Engineer: The binder covers a patch of loops and a short helix, rich in glycine, alanine and serine, on a tail fiber protein from unclassified Caudoviricetes.

The target sequence is MAFTGIHAVSAYAGLKGFNNSTQQLLGSAEWSDNLTAAGTSAKKAGSSGAPASYGKPVIRFYAAADSWVVVGKPSVININTGARHFVKALEHYDIGVDFGDTFAWTPVV

The starting minibinder is SPGRFIRELDRKLASLTQEDMDFIREGAKENPRMFRRLARDELRDIREDGGRPSRRLRRYIREIEEILREIDQ

The predicted pose of the binder on its target:
């Protein structure tokens, strides 16, 4: 069965990865979401309520095709305007977000 | 180095808003098992850091412990 759409997982990189070690090693996922059609996720980053030492959440994306992604509060994000992230097909792409942020996605035509 | 974790956590707490704490509390209710594991790890790291917690950090610890009690019912 072929993978289509985009998979997104929200998690924390945490305070313990002190910054000059470079890696974004994500901890336990708080949620994941799969969109198979362009749209906006109903999931919100930080909804698991990790305590303060884990920092702000990160969403890790993995799309089946080259894609546009935008993150931000549901009331203001717009995949057709503003700053978008290009997410290359079949590569993980991490975006640091604020509590309550979600994402919108569309494949590049 | 001793005290680094506590100092960095205290720095984060200085900018932690009530909205952030409300979001953490609500999230703990939504996913209590995950919160419990993460909160216990945080409390362990504070305990093992070797640094002296500030008044602000001690208040934060109390709030985390209260949330843990709430989700255990």
């Amino acid at each position: 069965m072929a993978f289509t759409g985009i998979h997104a997982v929200s998690a924390y990189a945490g305070l313990k990865g002190f910054n000059n070690s470079t890696q974004q090693l994500l901890g336990s996922a708080e949620w994941s979401d799969n969109l198979t059609a362009a749209g906006t996720s109903a999931k919100k980053a930080g909804s698991s309520g990790a305590p303060a030492s884990y920092g702000k959440p990160v969403i890790r994306f993995y799309a089946a095709a080259d894609s546009w992604v935008v993150v931000g509060k549901p009331s203001v994000i717009n995949i057709n305007t503003g700053a978008r992230h290009f997410v290359k097909a079949l590569e993980h792409y991490d975006i640091g977000v604020d509590f309550g942020d979600t994402f919108a996605w569309t494949p590049v035509v | 180095s001793p005290g680094r974790f506590i100092r960095e956590l205290d720095r984060k707490l200085a900018s932690l808003t009530q909205e952030d704490m409300d979001f953490i509390r609500e999230g703990a209710k939504e996913n209590p098992r995950m919160f419990r594991r993460l909160a216990r790890d945080e409390l362990r790291d504070i305990r093992e850091d070797g640094g002296r917690p500030s008044r602000r950090l001690r208040r934060y610890i109390r709030e985390i412990e209260e949330i843990l009690r709430e989700i255990d019912q």

Analyst: Nothing here is measured: the structures and all effects on binding are a model's predictions. Each round makes one replacement in the parent, the best binder so far.

Engineer: The first round changes Asp45 to Pro in helix 3, where the aspartate forms a salt bridge with target Lys16. What happens?

Analyst: The predicted effect is negative, and the binder has no reliable placement. Proline removes the charge and probably disturbs the helix too.

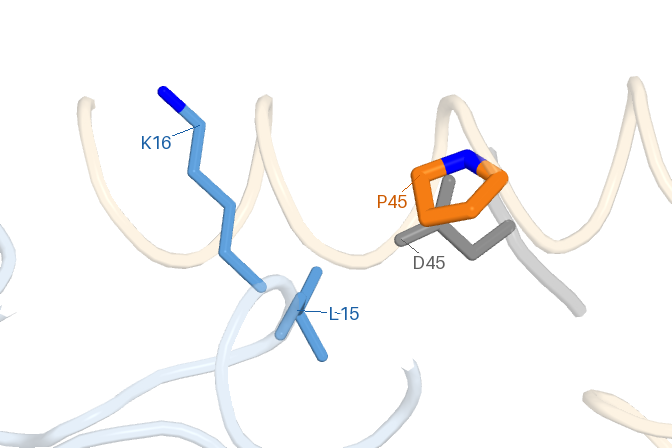
Asp45 to Pro, with the old side chain gray, the new one orange, and target Leu15 and Lys16 blue. Throughout, dashed lines are the polar contacts of just the one model drawn; the text follows the consensus of the predictions, so the two can differ.

Engineer: What about Ile64 to Ala in helix 4? The isoleucine only grazes target Pro51.

Analyst: The prediction is about level, so the parent stays. Alanine makes no lasting target contact, while binder Ala39 meets target Pro51. The isoleucine's light touch seems dispensable.

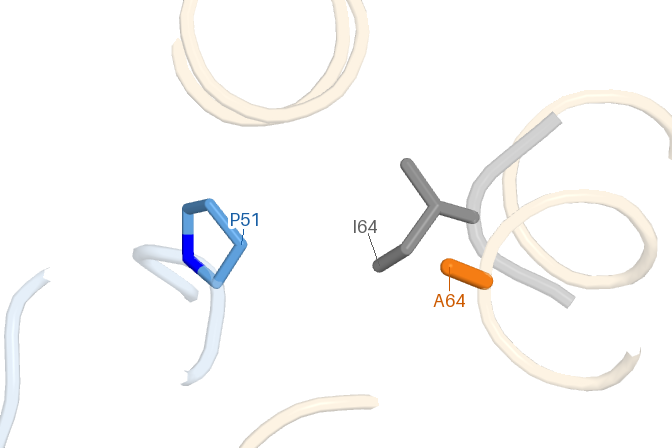
Ile64 to Ala, with target Pro51.

Engineer: And Phe5 to Asn in helix 1, where the ring rests against target Leu15 and Ser53?

Analyst: It comes out behind in the prediction, with an uncertain binding position. A small polar amide probably cannot cover the target's leucine as the ring does.

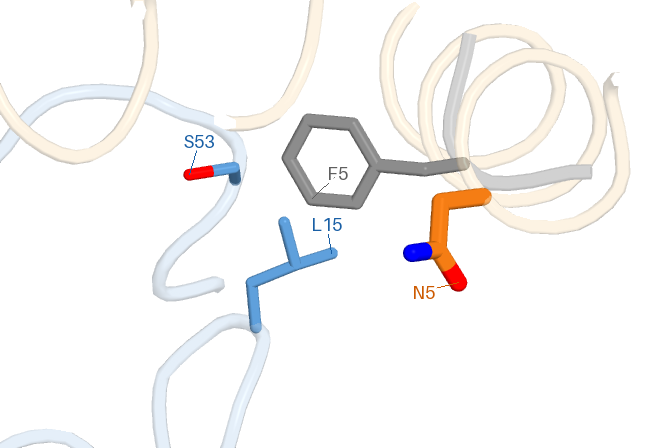
Phe5 to Asn, with target Leu15 and Ser53.

Engineer: Next is Ile24 to Arg in helix 2. The isoleucine brushes target Gly49, Ala50 and Ala52.

Analyst: The predicted effect is roughly neutral, and the parent stands. Arginine lies against target Gly49 and hydrogen-bonds to the backbone of target Ala50, but binder Asp20 leaves target Phe99. Gains and losses may cancel.

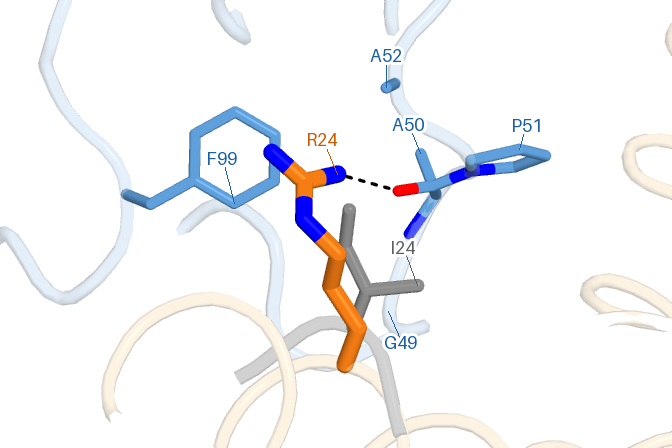
Ile24 to Arg, with target Gly49 through Ala52 and Phe99.

Engineer: How does Leu38 to Arg fare? This helix 3 leucine contacts target Ala50, Pro51 and Tyr54, and its backbone hydrogen-bonds to that tyrosine.

Analyst: It comes out ahead in the prediction and becomes the parent. Arginine keeps target Pro51 and Tyr54, while binder Phe35 picks up target Ala50. Its long stem may preserve the packing while its charged tip suits the polar surroundings.

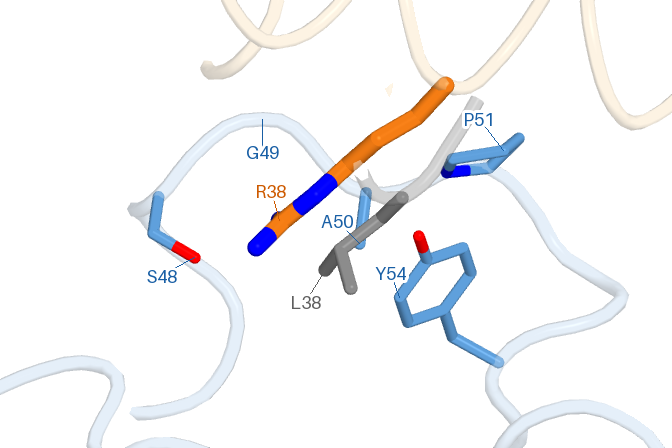
Leu38 to Arg, with target Ser48 through Pro51 and Tyr54.

Engineer: Then Leu16 to Met, in a binder loop touching target Phe99?

Analyst: The predicted effect is negative. Methionine meets target Ala52 instead, which suggests that leucine against the aromatic ring is the more useful pairing.

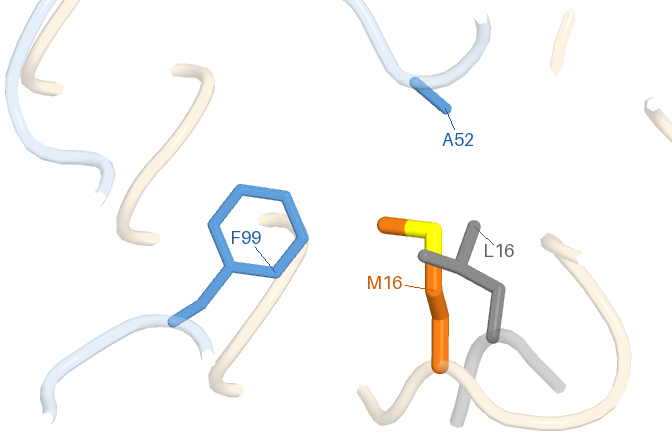
Leu16 to Met, with target Ala52 and Phe99.

Engineer: What follows from Arg38 to Tyr, where arginine lies along target Pro51 and Tyr54?

Analyst: It falls far behind in the prediction, and no dependable complex emerges. A rigid ring may not fit where leucine and arginine do.

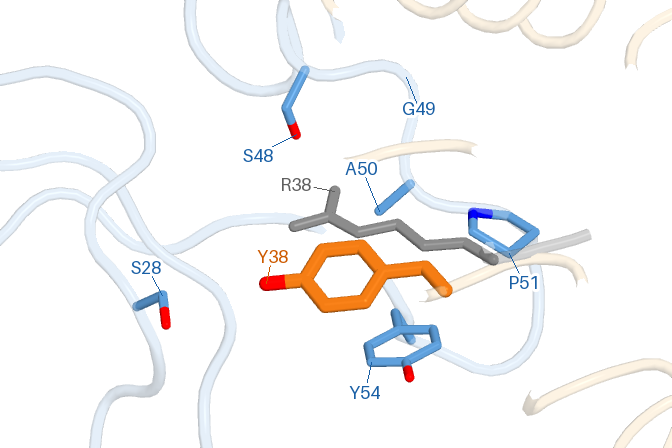
Arg38 to Tyr, with target Ser28, Ser48 through Pro51 and Tyr54.

Engineer: Consider Phe23 to Asp in helix 2. The ring spans target Lys44 through Ser47, plus Phe99 and Gly100.

Analyst: The prediction hardly changes, and phenylalanine stays. Aspartate retains only target Phe99, which binder Glu26 now touches too. Neighbors may compensate, though the contacts don't fully explain this tolerance.

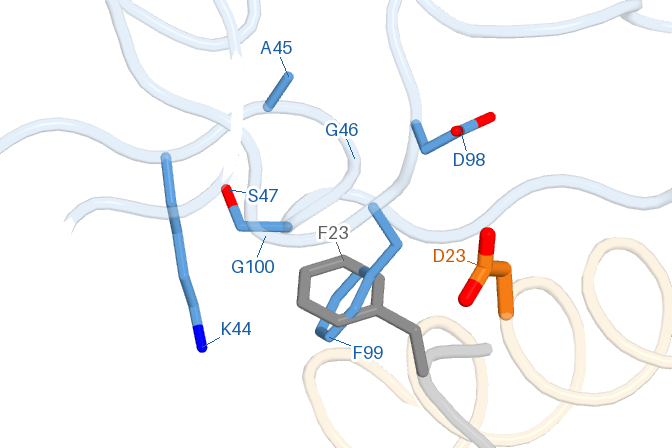
Phe23 to Asp, with target Lys44 through Ser47 and Asp98 through Gly100.

Engineer: And Asp20 to Met, also in helix 2? In this parent, aspartate touches target Phe99 and forms a salt bridge with target Lys56.

Analyst: Here the predicted effect is negative. Methionine finds no stable contact, and losing the charge pair is the likely cost.

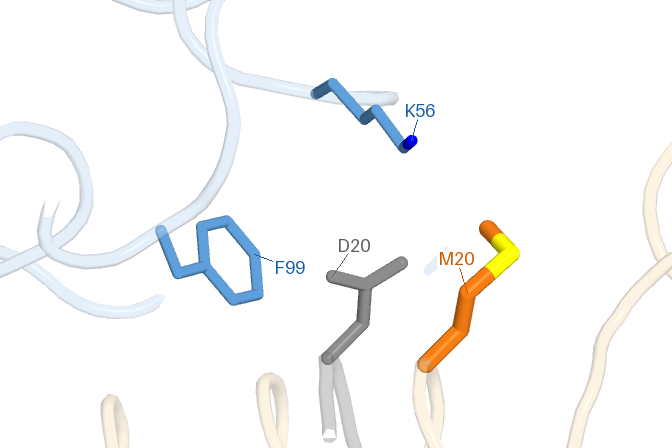
Asp20 to Met, with target Lys56 and Phe99.

Engineer: What about Arg38 to Glu, at the position against target Pro51 and Tyr54?

Analyst: The predicted effect is strongly negative. Glutamate keeps both contacts, hydrogen-bonds to the tyrosine and forms a salt bridge with target Lys16, although binder Phe35 loses target Ala50. Those contacts don't explain so large a drop. Negative charge may sit poorly near the target loop's carbonyl oxygens.

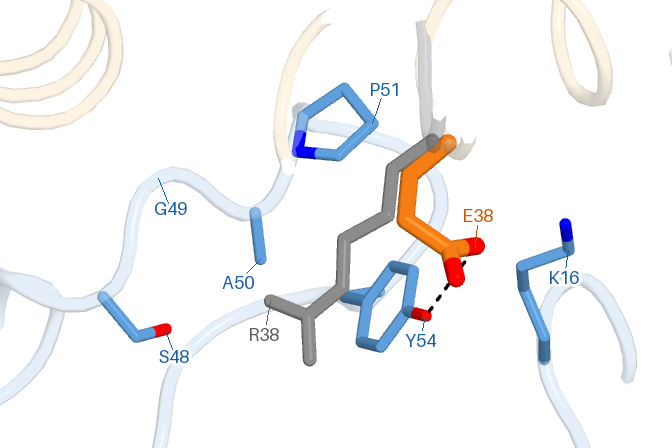
Arg38 to Glu, with target Lys16, Ser48 through Pro51 and Tyr54.

Engineer: Next comes Gly27 to Leu in helix 2, where glycine just reaches target Ser47 and Gly49.

Analyst: That comes out behind in the prediction. Leucine contacts target Gly46, Ser47 and Gly49, while binder Phe23 and Asn31 lose contacts with that loop. Its bulk probably crowds its neighbors away.

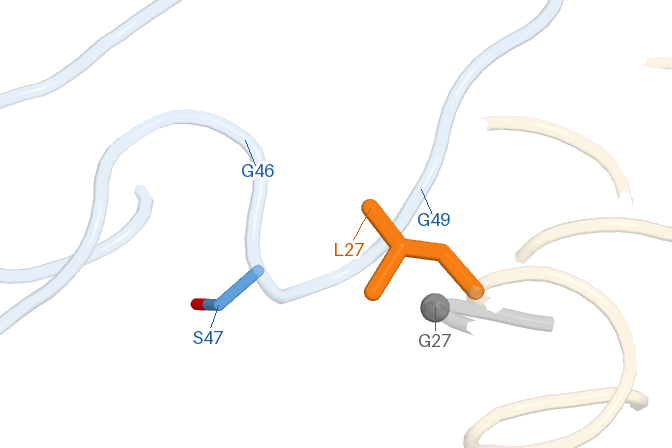
Gly27 to Leu, with target Gly46, Ser47 and Gly49.

Engineer: And Ile24 to Phe? The isoleucine now sits against target Ala52 and Phe99.

Analyst: The parent stays ahead in the prediction. The ring touches target Pro51 and Phe99, but binder Phe35 loses target Ala50 and Pro51. Unlike flexible arginine, it may compete with Phe35 for room.

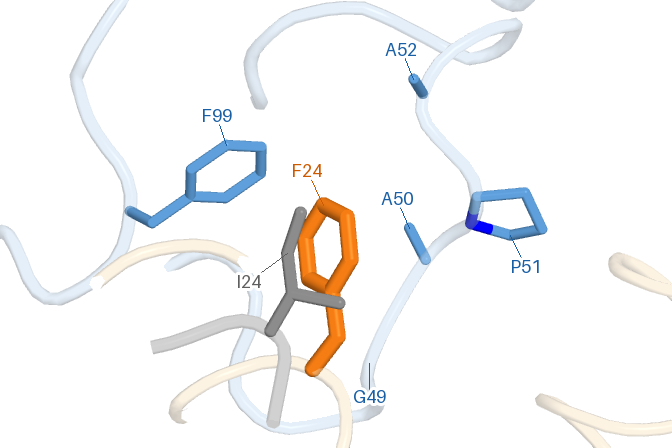
Ile24 to Phe, with target Gly49 through Ala52 and Phe99.

Engineer: How about Ile64 to Phe, at that faint contact with target Pro51?

Analyst: Its predicted effect is negative. The ring settles on the proline, and again binder Phe35 loses target Ala50 and Pro51. Since alanine is tolerated here, added bulk seems to be the problem.

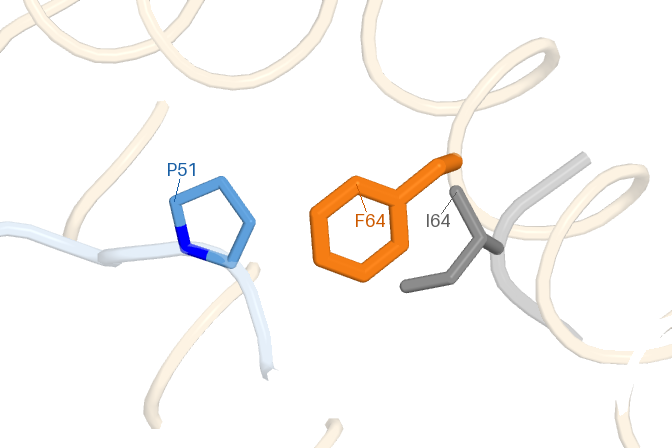
Ile64 to Phe, with target Pro51.

Engineer: What of Asp20 to Gln, where aspartate pairs with target Lys56 and touches target Phe99?

Analyst: It ends up behind in the prediction. Glutamine holds no steady contact, and binder Phe23 loses much of its packing. As with methionine, the missing negative charge is a plausible cause.

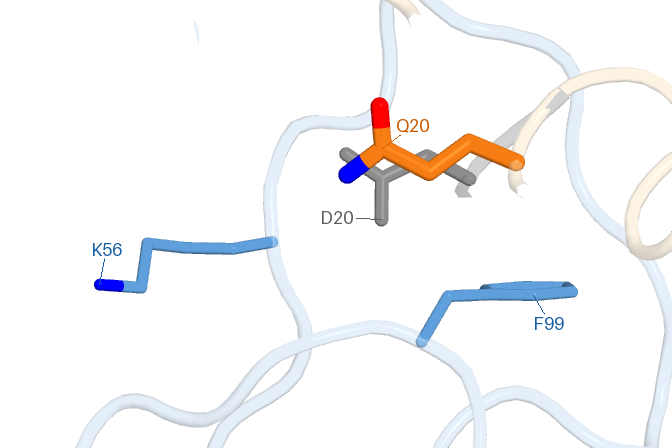
Asp20 to Gln, with target Lys56 and Phe99.

Engineer: Now Lys12 to Phe in helix 1. The lysine rests on target Ser53 and Gly55.

Analyst: The predicted effect is positive, so Phe12 joins Arg38 in the parent. The ring nestles among target Leu15, Phe18, Ala52, Gly55, Lys56 and Phe99. It probably fills a largely hydrophobic hollow that suits lysine less well.

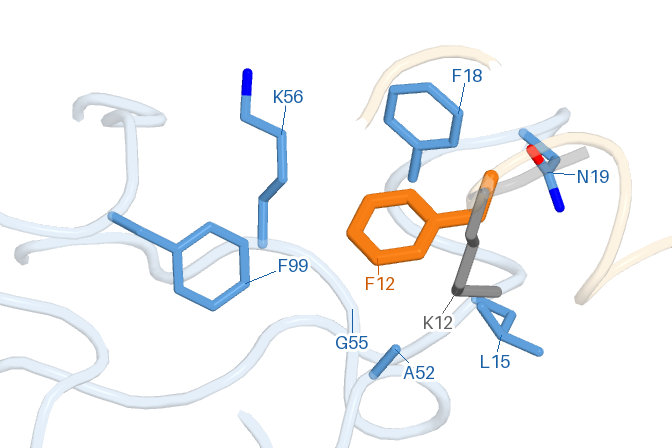
Lys12 to Phe, with target Leu15, Phe18, Ala52, Gly55, Lys56 and Phe99.

Engineer: Then Tyr60 to Ile in helix 4? Tyrosine touches target Ala52 and hydrogen-bonds to its backbone.

Analyst: This comes out far behind in the prediction, with no trustworthy docking. Isoleucine has neither the reach nor the hydroxyl, so an anchor is probably lost.

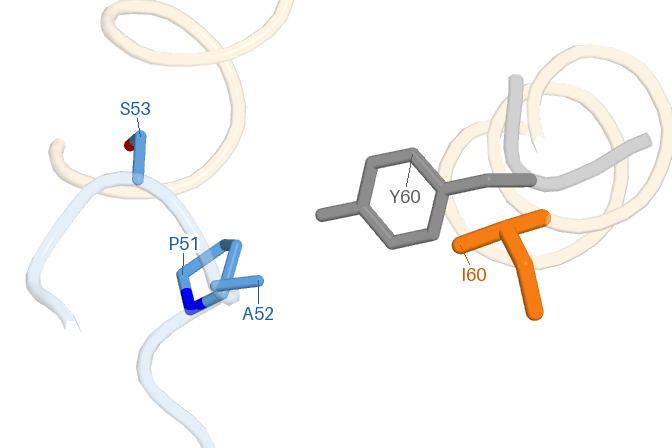
Tyr60 to Ile, with target Pro51, Ala52 and Ser53.

Engineer: And Gly27 to Thr, where glycine skims target Ser47, Ser48 and Gly49?

Analyst: Threonine comes out ahead in the prediction and is carried forward. It rests on target Ser47, binder Phe23 regains target Gly46, and binder Asn31 and Arg38 hydrogen-bond to the backbone of target Ser47 and Ser48, respectively. Smaller than leucine, it may support the loop without crowding it.

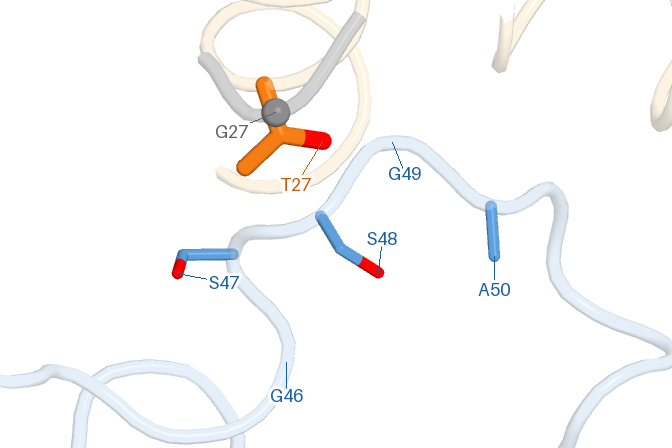
Gly27 to Thr, with target Gly46 through Ala50.

Engineer: What does Phe12 to Val do? The ring currently contacts target Leu15, Ala52, Gly55, Lys56 and Phe99.

Analyst: It has a negative predicted effect. Valine reaches only target Leu15, suggesting that this hollow needs size as well as hydrophobicity.

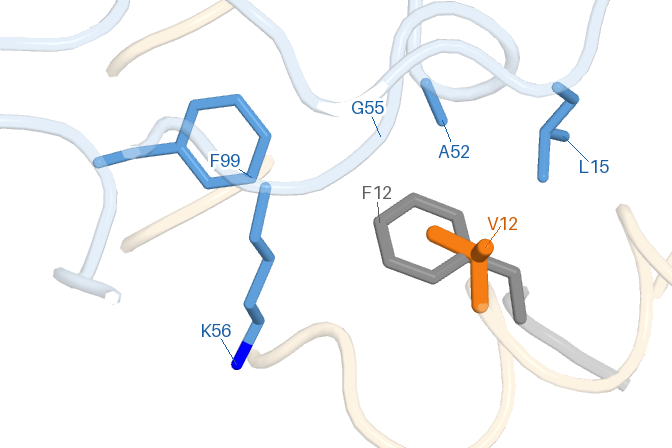
Phe12 to Val, with target Leu15, Ala52, Gly55, Lys56 and Phe99.

Engineer: And Phe23 to His, where phenylalanine covers target Gly46, Ser47, Phe99 and Gly100?

Analyst: Histidine comes out behind in the prediction. It keeps target Phe99 and hydrogen-bonds to the backbone of target Gly46, but binder Phe12 loses target Phe99. That loss may matter, since polarity alone fits poorly with aspartate being tolerated in an earlier parent.

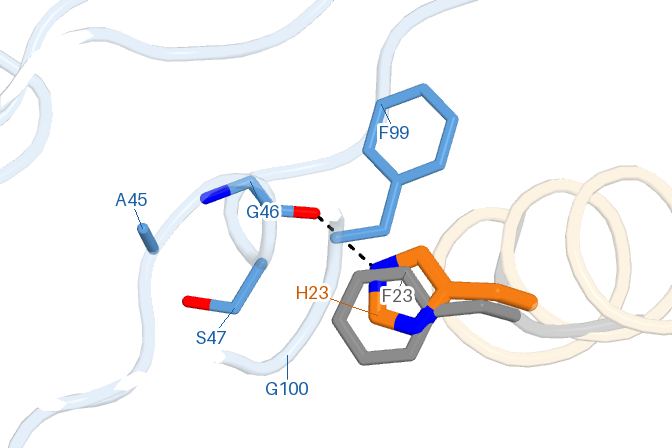
Phe23 to His, with target Ala45 through Ser47, Phe99 and Gly100.

Engineer: Which design is best overall?

Analyst: The one combining Leu38 to Arg, Lys12 to Phe and Gly27 to Thr. It is far ahead of the start in the prediction, with a confidently modelled interface.

Its sequence is SPGRFIRELDRFLASLTQEDMDFIRETAKENPRMFRRRARDELRDIREDGGRPSRRLRRYIREIEEILREIDQ

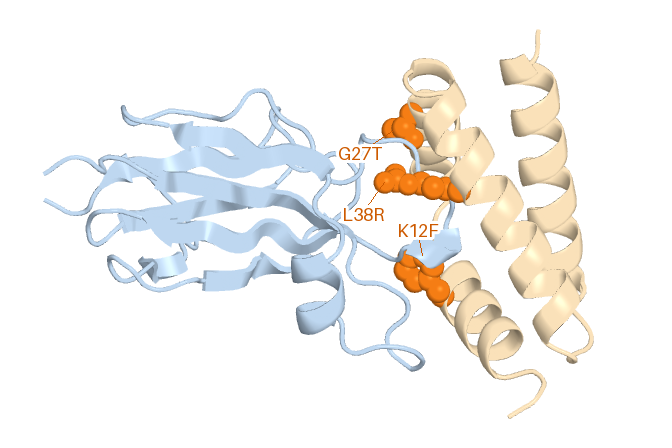
The final complex, with the target pale blue, the binder pale orange and the replaced side chains as orange spheres.

Engineer: So what does this target want from a binder?

Analyst: The predictions favor aromatic packing combined with hydrogen bonds to exposed backbone. On the binder, that means Phe5 over target Leu15, Phe12 between target Leu15 and Phe99, and Tyr60 bonded to target Ala52. They also favor binder Arg38 and a modest Thr27 along the target's serine and glycine loop, and binder Asp20 near target Lys56. Binder Phe35 and Glu42 contact target Pro51, though neither is tested by replacement.

What they disfavor in the binder is proline at position 45, tyrosine or glutamate at 38, histidine at 23, methionine at 16, and smaller side chains at 5, 12 or 60. Rings at 24 or 64 and leucine at 27 also fall behind, apparently because their new contacts displace existing ones.